# Edits at the interface between a nanobody and a chitobiose-specific EIIB component

The target was the N,N'-diacetylchitobiose-specific EIIB component of the phosphotransferase system (PTS), which couples sugar uptake to phosphorylation in bacteria.

Target sequence: MKKILLCCSAGMSTSMLVKKMQQAAESKGIECKIDALSVNAFEEAIQEYDVCLLGPQVRFQLEELRKTADEYGKNIAAISPQAYGMMKGDEVLQQALDLIN

Starting nanobody (VHH) sequence: QVQLVESGGGLVQPGGSLRLSCAASGRGSPIENFLAMAWFRQAPGQGLEAVATIYVEGGETYYADSVKGRFTISRDNSKNTLYLQMNSLRAEDTAVYYCAALSRDALGFNYWGQGTLVTVSS

Co-folded model of the target and the binder:
């Protein structure tokens, strides 16, 4: 089961983007867990996940958070602005899946 | 709480134009304080479709492929209003159009208007 973490400035356990990503995973038969947390929870949470994507609100922290992610062998990236702004859950899901491994 | 109210919908013939407006009001409502604002639409029996989005910082815009070149999203901060200019309207543009705003602390559009109906028919 793939485990995907989304980080923003304040965590929301459910959101439109997470719901659309879950719907895309279901339609493709992909078993995954998708959670949204505050970026402040990142260091404690990242070990439990396979990949992290950052919302645009916290993109400026990417390189700092990447140092921590690298210590655990985890990839991190900022969410595509087009996919984020247009709520393209399938594209955000694919971006996350492409970064696992 | 932020309130969004759409206006400008109605009946129009194919090839016509409409301009939708979305007035923001209430506490926290200055539209320059959002991360983004957008128009969504829902045709009968369909799910919500993102039509156009504008990021507040930088003013970048994105459009659904079905509306590129025909629709233009814009905003006027002095009037606290988001706009959608719809040109060259087609029957498939018939839908309820919703204004939405994305706060800086959300992972999805968390403020929504009640919708305005656009009907494109002969």
């Amino acid at each position: 089961m793939k485990k995907i973490l989304l980080c923003c400035s304040a965590g929301m356990s459910t959101s439109m983007l997470v719901k659309k990503m879950q719907q895309a995973a279901e339609s493709k038969g992909i078993e995954c867990k998708i959670d949204a947390l505050s970026v402040n929870a990142f260091e404690e949470a990242i070990q439990e996940y396979d990949v992290c994507l950052l919302g645009p609100q916290v993109r400026f922290q990417l390189e700092e958070l990447r140092k921590t992610a690298d210590e655990y062998g985890k990839n991190i990236a900022a969410i595509s602005p087009q996919a984020y702004g247009m709520m393209k859950g399938d594209e955000v899901l694919q971006q996350a899946l492409d970064l696992i491994n | 709480q932020v309130q969004l109210v759409e206006s400008g919908g109605g009946l129009v013939q194919p090839g016509g134009s409409l301009r939708l407006s979305c007035a923001a009001s209430g506490r926290g409502s200055p539209i320059e304080n959002f991360l983004a604002m957008a128009w969504f639409r829902q045709a009968p029996g369909q799910g919500l479709e993102a039509v156009a989005t504008i990021y507040v910082e930088g003013g970048e815009t994105y459009y659904a492929d079905s509306v590129k070149g025909r629709f233009t999203i814009s905003r006027d901060n002095s009037k606290n209003t988001l706009y959608l200019q719809m040109n060259s309207l087609r029957a498939e543009d018939t839908a309820v159009y919703y204004c939405a705003a994305l706060s800086r602390d959300a992972l999805g559009f968390n403020y929504w208007g009640q919708g305005t109906l656009v009907t494109v028919s002969s």

Numbering is sequential along each chain and follows no antibody scheme. The site on the target included strand residues L6 and C8, a loop carrying S9, A10, M12 and S15, and the following helix with M16 and L17. It extended over loop residues P56 and Q57, a helical stretch bearing P81, Q82, Y84, G85 and M86, and the adjoining M87. The starting nanobody met this surface with all three CDRs and several framework residues.

All structures and effects on binding were computed, not measured. Each variant was compared with the parent sequence, meaning the best design up to that point, and only a superior variant replaced it.

## CDR1 and the contact with target Y84

The first edit, E32Y, changed a CDR1 glutamate that had no stable contact with the target. It was predicted to be tolerated, with no gain, and was not carried forward. The tyrosine found no partner either, probably because the position lay outside the interface.

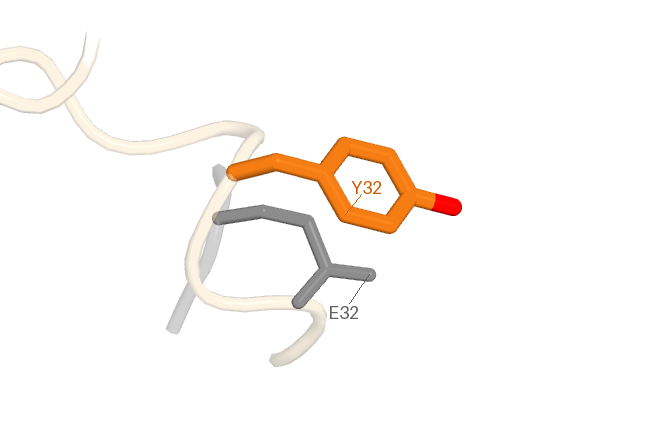
The E32Y edit, with no target residue near enough to draw; close-ups show the old side chain in gray, the new one in orange and target residues in blue. These views use one predicted model apiece and draw its polar contacts as dashes; only those that persist from model to model count as bonds in the text.

In CDR3, L102Y replaced a leucine that rested against target Y84. The modelled interface deteriorated. The tyrosine packed against and hydrogen-bonded to both Q57 and Y84 of the target, so the contacts alone did not explain the result; its bulk may have been hard to accommodate.

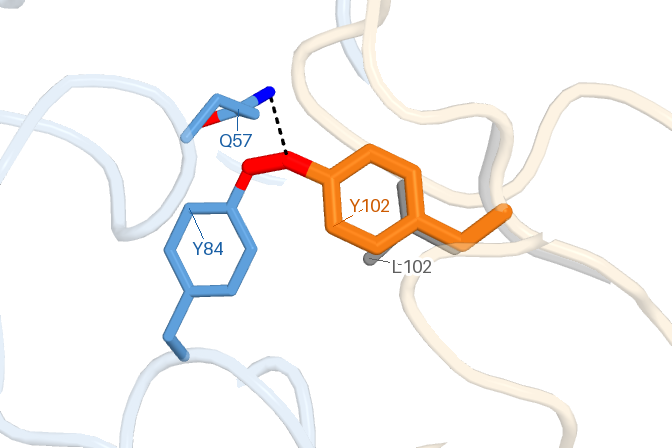
L102Y beside target Q57 and Y84.

## CDR2 and the tip of CDR3

The variant T53V/L107W altered two loops. In CDR2, T53 had lain against target G85 and hydrogen-bonded to its backbone, while L107 in CDR3 had sat in a pocket formed by target L6, C8, S15 and Y84. This variant was predicted to bind worse. The valine touched target G85 and M86 without the hydrogen bond, and the tryptophan extended the pocket contacts to C7, M12 and G55. Either the missing hydroxyl or a crowded pocket could have been responsible.

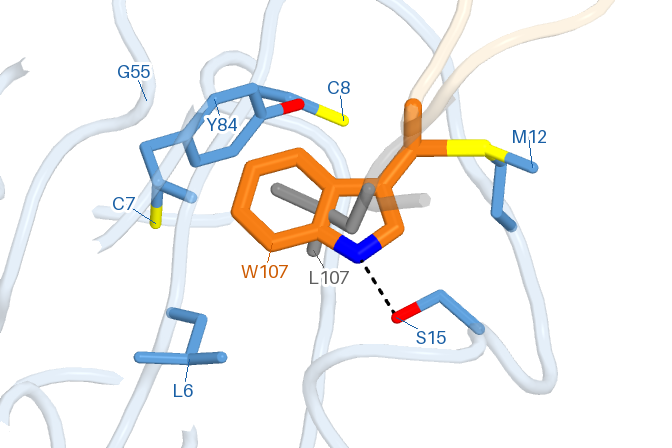
L107W among target L6, C7, C8, M12, S15, G55 and Y84.

D105R/L107F changed the same leucine together with an aspartate that only grazed target S9, A10 and M12. The modelled interface was essentially unchanged in quality, and the parent sequence stayed. R105 formed a main-chain hydrogen bond with target A10. F107 packed against target L6, C8, L17 and Y84 but lacked the leucine's backbone bond to S15. The pocket apparently had room for a phenyl ring, although the two edits may have offset each other.

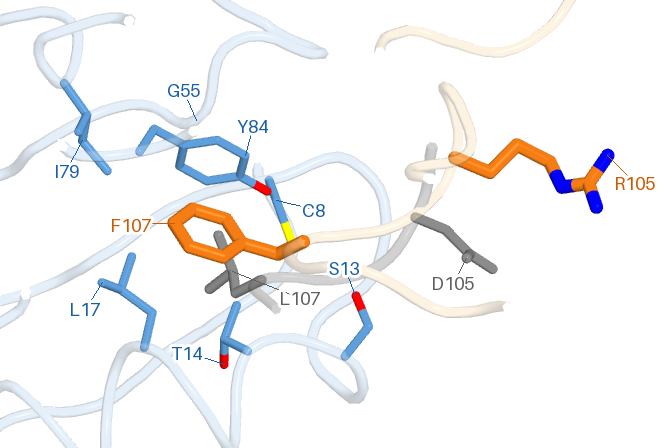
D105R/L107F with target C8, S13, T14, L17, G55, I79 and Y84.

R104S shortened a CDR3 residue whose backbone hydrogen-bonded to target S9. By the score it was equivalent to the parent sequence, which was retained. Serine kept that bond and added another from its backbone to target Q57, suggesting that the arginine side chain had contributed little.

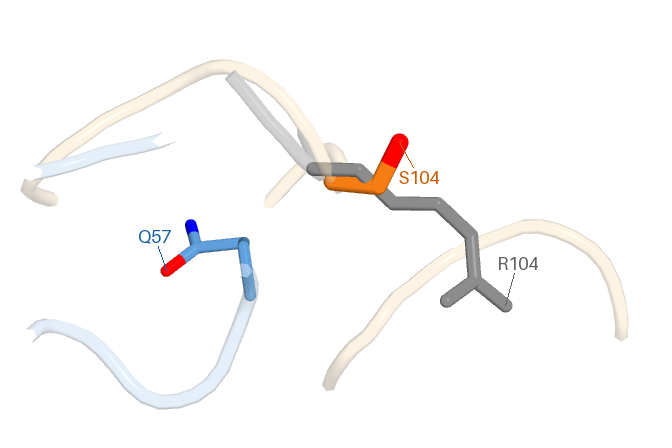
R104S next to target Q57.

## Positions around target Y84 and M87

G108Y placed a large ring at a CDR3 glycine that had only brushed target S15, Y84 and M87. The modelled interface improved, and the variant became the parent sequence. The tyrosine lay against target M16, L17, Y84 and M87 and hydrogen-bonded to the backbones of the last two. Elsewhere, binder L48 reached M16 and the L107 backbone bonded to Q57 and Y84, while binder F40, Y55 and F109 lost their packing against M16, G85 and M87, respectively. Covering this hydrophobic patch probably outweighed those losses in this sequence.

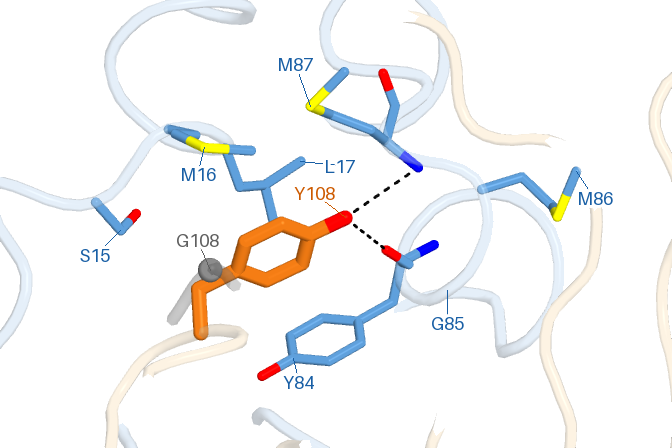
G108Y with target S15, M16, L17 and the stretch from Y84 to M87.

A36L enlarged a CDR1 alanine that made no consistent contact with the target. The edit was predicted to be damaging. The leucine did reach target Y84, but may have crowded the binder residues already gathered around that ring.

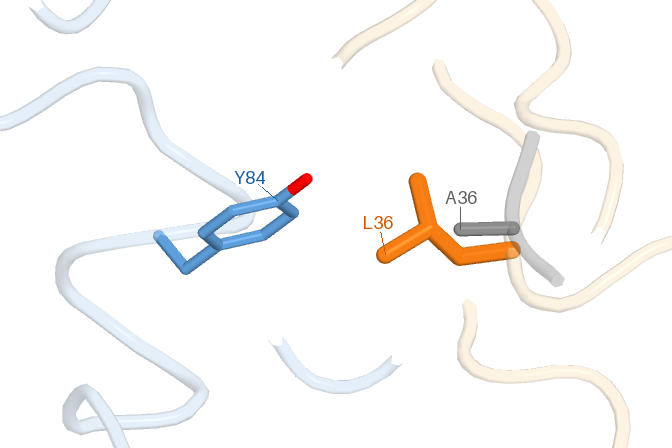
A36L beside target Y84.

L102N/R104F exchanged the leucine on target Y84 and the arginine whose backbone bonded to target S9. The pair was predicted to be advantageous, and both edits were carried forward. N102 hydrogen-bonded to Y84, and F104 kept the S9 bond while packing against target Q57; binder L107 lost its backbone bond to Q57. A compact amide may have suited the polar hydroxyl of Y84 without the bulk of the earlier tyrosine, and the phenyl ring offered Q57 a flat surface. Neither edit was tested alone, so the gain belonged to the pair.

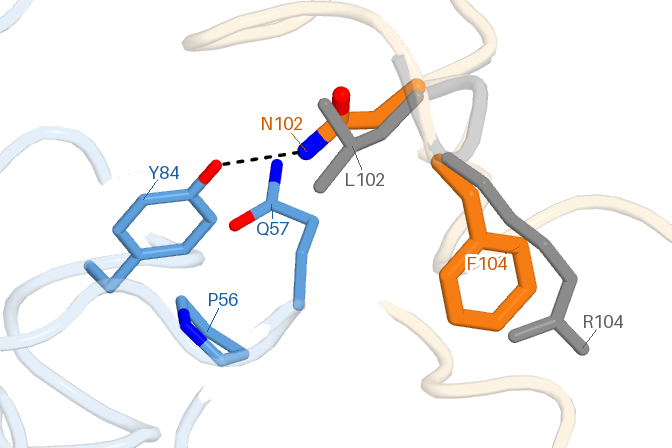
L102N/R104F with target P56, Q57 and Y84.

In A106L/Y108V, the edited residues were an alanine with a backbone bond to target Q57 and the tyrosine spanning target M16, L17, Y84 and M87. The variant was far inferior by the score. It could not be placed reliably on the target, leaving no new contacts to interpret. A larger residue at 106 or a β-branched one at 108 might have distorted the turn around binder L107.

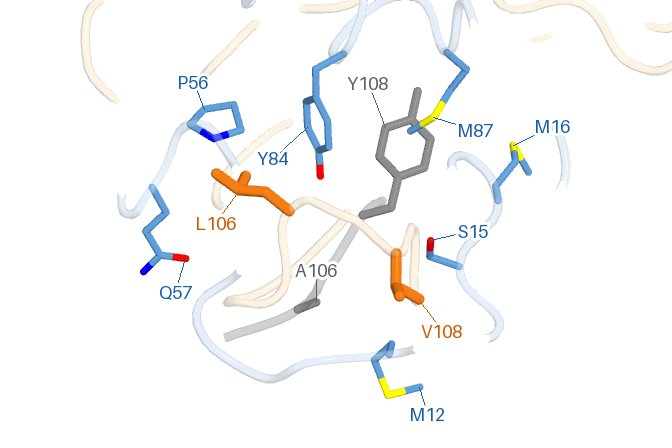
A106L/Y108V with target M12, S15, M16, P56, Q57, Y84 and M87.

A36L was then made in the newer parent sequence, where the alanine still lacked a stable target contact. This time it was predicted to be neutral, and it was not adopted. The leucine only skimmed target Y84 and G85. Its effect seemed to depend on the neighbouring CDR3 residues, but it helped in neither setting.

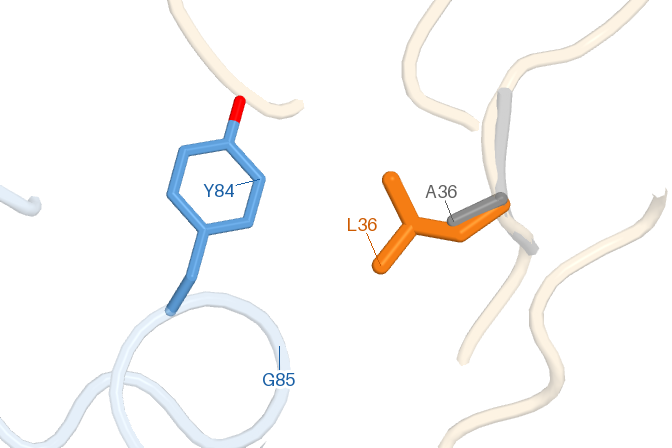
A36L near target Y84 and G85.

Y108G restored the original glycine, removing the ring that covered target M16, L17, Y84 and M87 along with its hydrogen bonds. This variant was predicted to bind better and became the parent sequence. The glycine backbone bonded to target Y84, and binder L35, F40 and Y55 gained packing against Y84, M16 and G85, respectively. In exchange, binder F40 left M87, L48 left M16 and L107 lost its backbone bond to Y84.

The preference at position 108 had therefore reversed. Tyrosine was favored alongside L102 and R104, and glycine alongside N102 and F104, perhaps because the edited loop could settle better with a flexible residue there.

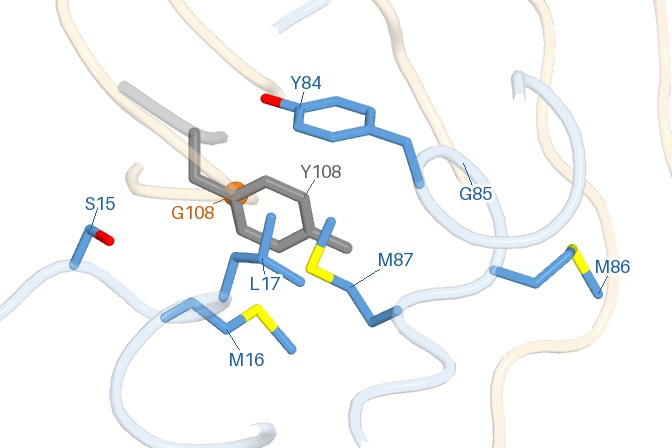
Y108G with target S15, M16, L17 and the stretch from Y84 to M87.

## CDR1 position 35 and the CDR3 turn

L35Y/D105N replaced a CDR1 leucine lying against target P56, Q57 and Y84, and the aspartate at the fringe of target S9, A10 and M12. The modelled interface deteriorated. Y35 kept the leucine's partners, N105 made a main-chain bond with target A10, and binder F40 regained M87. However, binder N102 and F104 no longer packed against Y84 and Q57, and A106 lost its backbone bond to Y84. The larger ring may have displaced CDR3, although the edits were not separated.

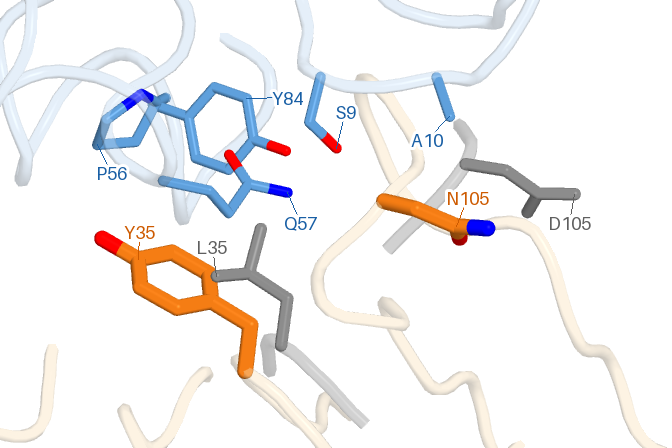
L35Y/D105N with target S9, A10, P56, Q57 and Y84.

G108S added a small polar side chain to the glycine whose backbone bonded to target Y84. Predicted binding was far worse. The serine touched target S15 and M87 and hydrogen-bonded to the M16 backbone. Binder positions 106 and 108 lost their backbone bonds to Y84 while L107 gained one, and F109 came away from M16. So large an effect from so small an edit suggested that this version of the loop relied on the flexibility or close approach of glycine.

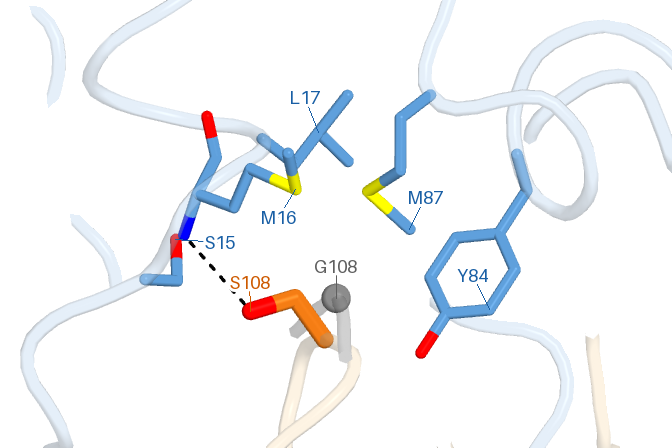
G108S among target S15, M16, L17, Y84 and M87.

L35Y/L107V again changed the leucine on target P56, Q57 and Y84, now together with the pocket leucine. In this parent sequence, L107 packed against target L6, C8 and Y84, and its backbone bonded to S15, M16 and L17. The combination was predicted to be severely damaging. Y35 retained the same partners, but V107 touched only C8 and S15 and made none of those bonds. Binder F104 also lost Q57 and F109 lost M16, although F40 gained M87. Because the other variant containing L35Y had suffered less, valine was probably too short to anchor the loop.

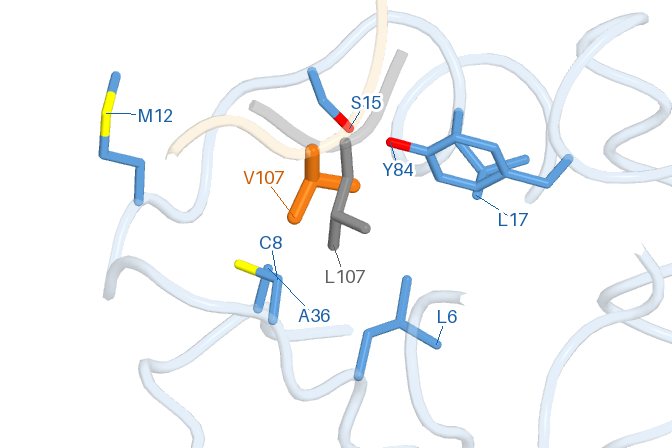
L107V with target L6, C8, M12, S15, L17, A36 and Y84.

## CDR2 against the target helix

Y55F removed the hydroxyl from a CDR2 tyrosine that packed against target P56, P81, Y84 and G85 and hydrogen-bonded to the P81 and G85 backbones. The edit was predicted to be tolerated but offered no advantage and was not kept. Phenylalanine still contacted P56, Y84 and G85, which implied that the hydrogen bonds added little net benefit.

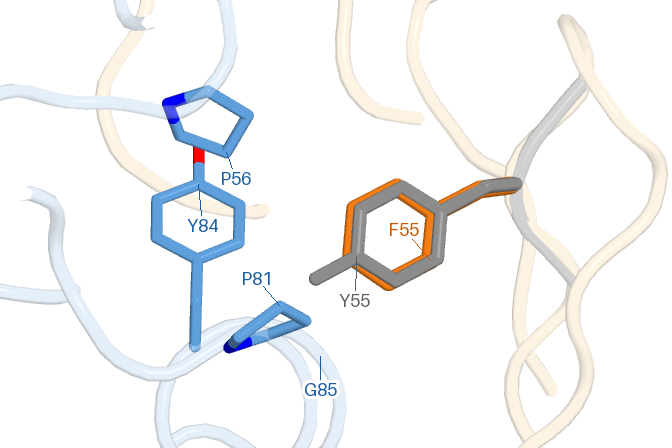
Y55F against target P56, P81, Y84 and G85.

Y55L/N102V put aliphatic residues in place of that tyrosine and of the asparagine that touched and hydrogen-bonded to target Y84. The modelled interface deteriorated sharply. L55 made only marginal contact with target P81, as did V102 with Y84, and binder L107 lost its main-chain bonds with M16 and L17. Loss of the ring, the amide or both probably loosened the hold on the helix and shifted CDR3.

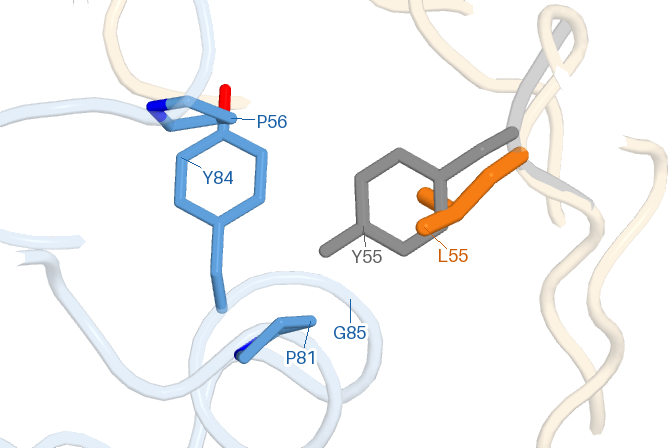
Y55L with target P56, P81, Y84 and G85.

## Contacts near the target S9 and Q57 loops

D105Y/G108M enlarged both the aspartate that grazed target S9, A10 and M12 and the glycine bonded to target Y84. The variant was predicted to bind far worse. Y105 stayed peripheral, whereas M108 packed against target L17, Y84 and M87. Binder F40 moved from M16 to M87, and L107 traded its backbone bonds to S15 and M16 for one to Y84. Given the G108S result, the methionine was the likelier cause, though it was not tested alone.

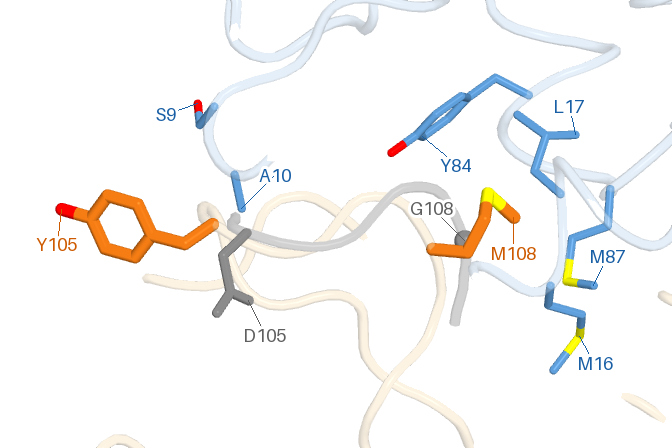
D105Y/G108M with target S9, A10, M16, L17, Y84 and M87.

F104Y added a hydroxyl to the residue that lay against target Q57 and bonded through its backbone to S9 and Q57. The score did not separate it from the parent sequence, so phenylalanine remained. Tyrosine made the same contacts, and its hydroxyl apparently found no partner on the target.

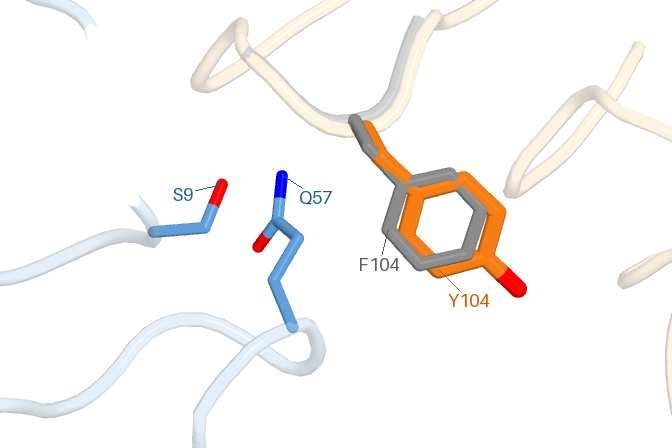
F104Y beside target S9 and Q57.

L35I moved the branch point of the CDR1 side chain touching target P56, Q57 and Y84. It was predicted to be tolerated without benefit, leaving the parent sequence in place. Isoleucine kept P56 and Q57 but not Y84, while binder F104 gained packing against target S9. These small shifts may have balanced out.

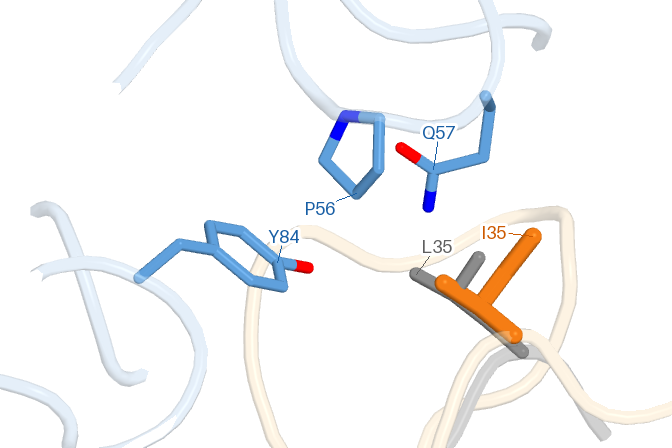
L35I with target P56, Q57 and Y84.

## The interface as a whole

The best design was the parent sequence established by Y108G. It differed from the start only by L102N/R104F, was far superior to it by the score, and had a confidently predicted interface.

Final sequence: QVQLVESGGGLVQPGGSLRLSCAASGRGSPIENFLAMAWFRQAPGQGLEAVATIYVEGGETYYADSVKGRFTISRDNSKNTLYLQMNSLRAEDTAVYYCAANSFDALGFNYWGQGTLVTVSS

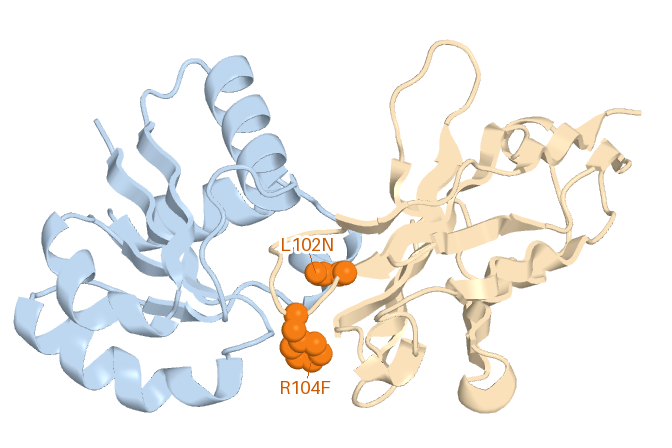
The final complex, with the target in pale blue, the binder in pale orange and the side chains that differ from the start as orange spheres.

The predictions favored a binder anchored by CDR3, with L107 reaching target L6, C8 and Y84 and its backbone bonding to S15, M16 and L17. Around that anchor they favored the combination of a compact amide at 102, facing target Y84, and an aromatic ring at 104, against Q57. With that pair present, glycine was the best residue tried at 108, in a turn that also retained the small A106.

Outside CDR3, they favored leucine or isoleucine at 35 against target P56 and Q57, and an aromatic ring at 55 against the helix, with the hydroxyl optional. Binder T53 bonded to the G85 backbone. Binder F40, F109 and W112 covered target M16, and A50 and Y62 covered M86, but these five were never varied. The edits at 32 and 36 offered no gain.

The predictions disfavored tyrosine at 102 and, once N102 and F104 were present, every side chain tried at 108. On the evidence of paired edits only, they also disfavored valine or tryptophan at 107, tyrosine at 35, and the combination Y55L/N102V. Extra contacts at a single position were an unreliable guide: the modelled interface tended to fare best with side chains that left the CDR3 backbone seated against the target.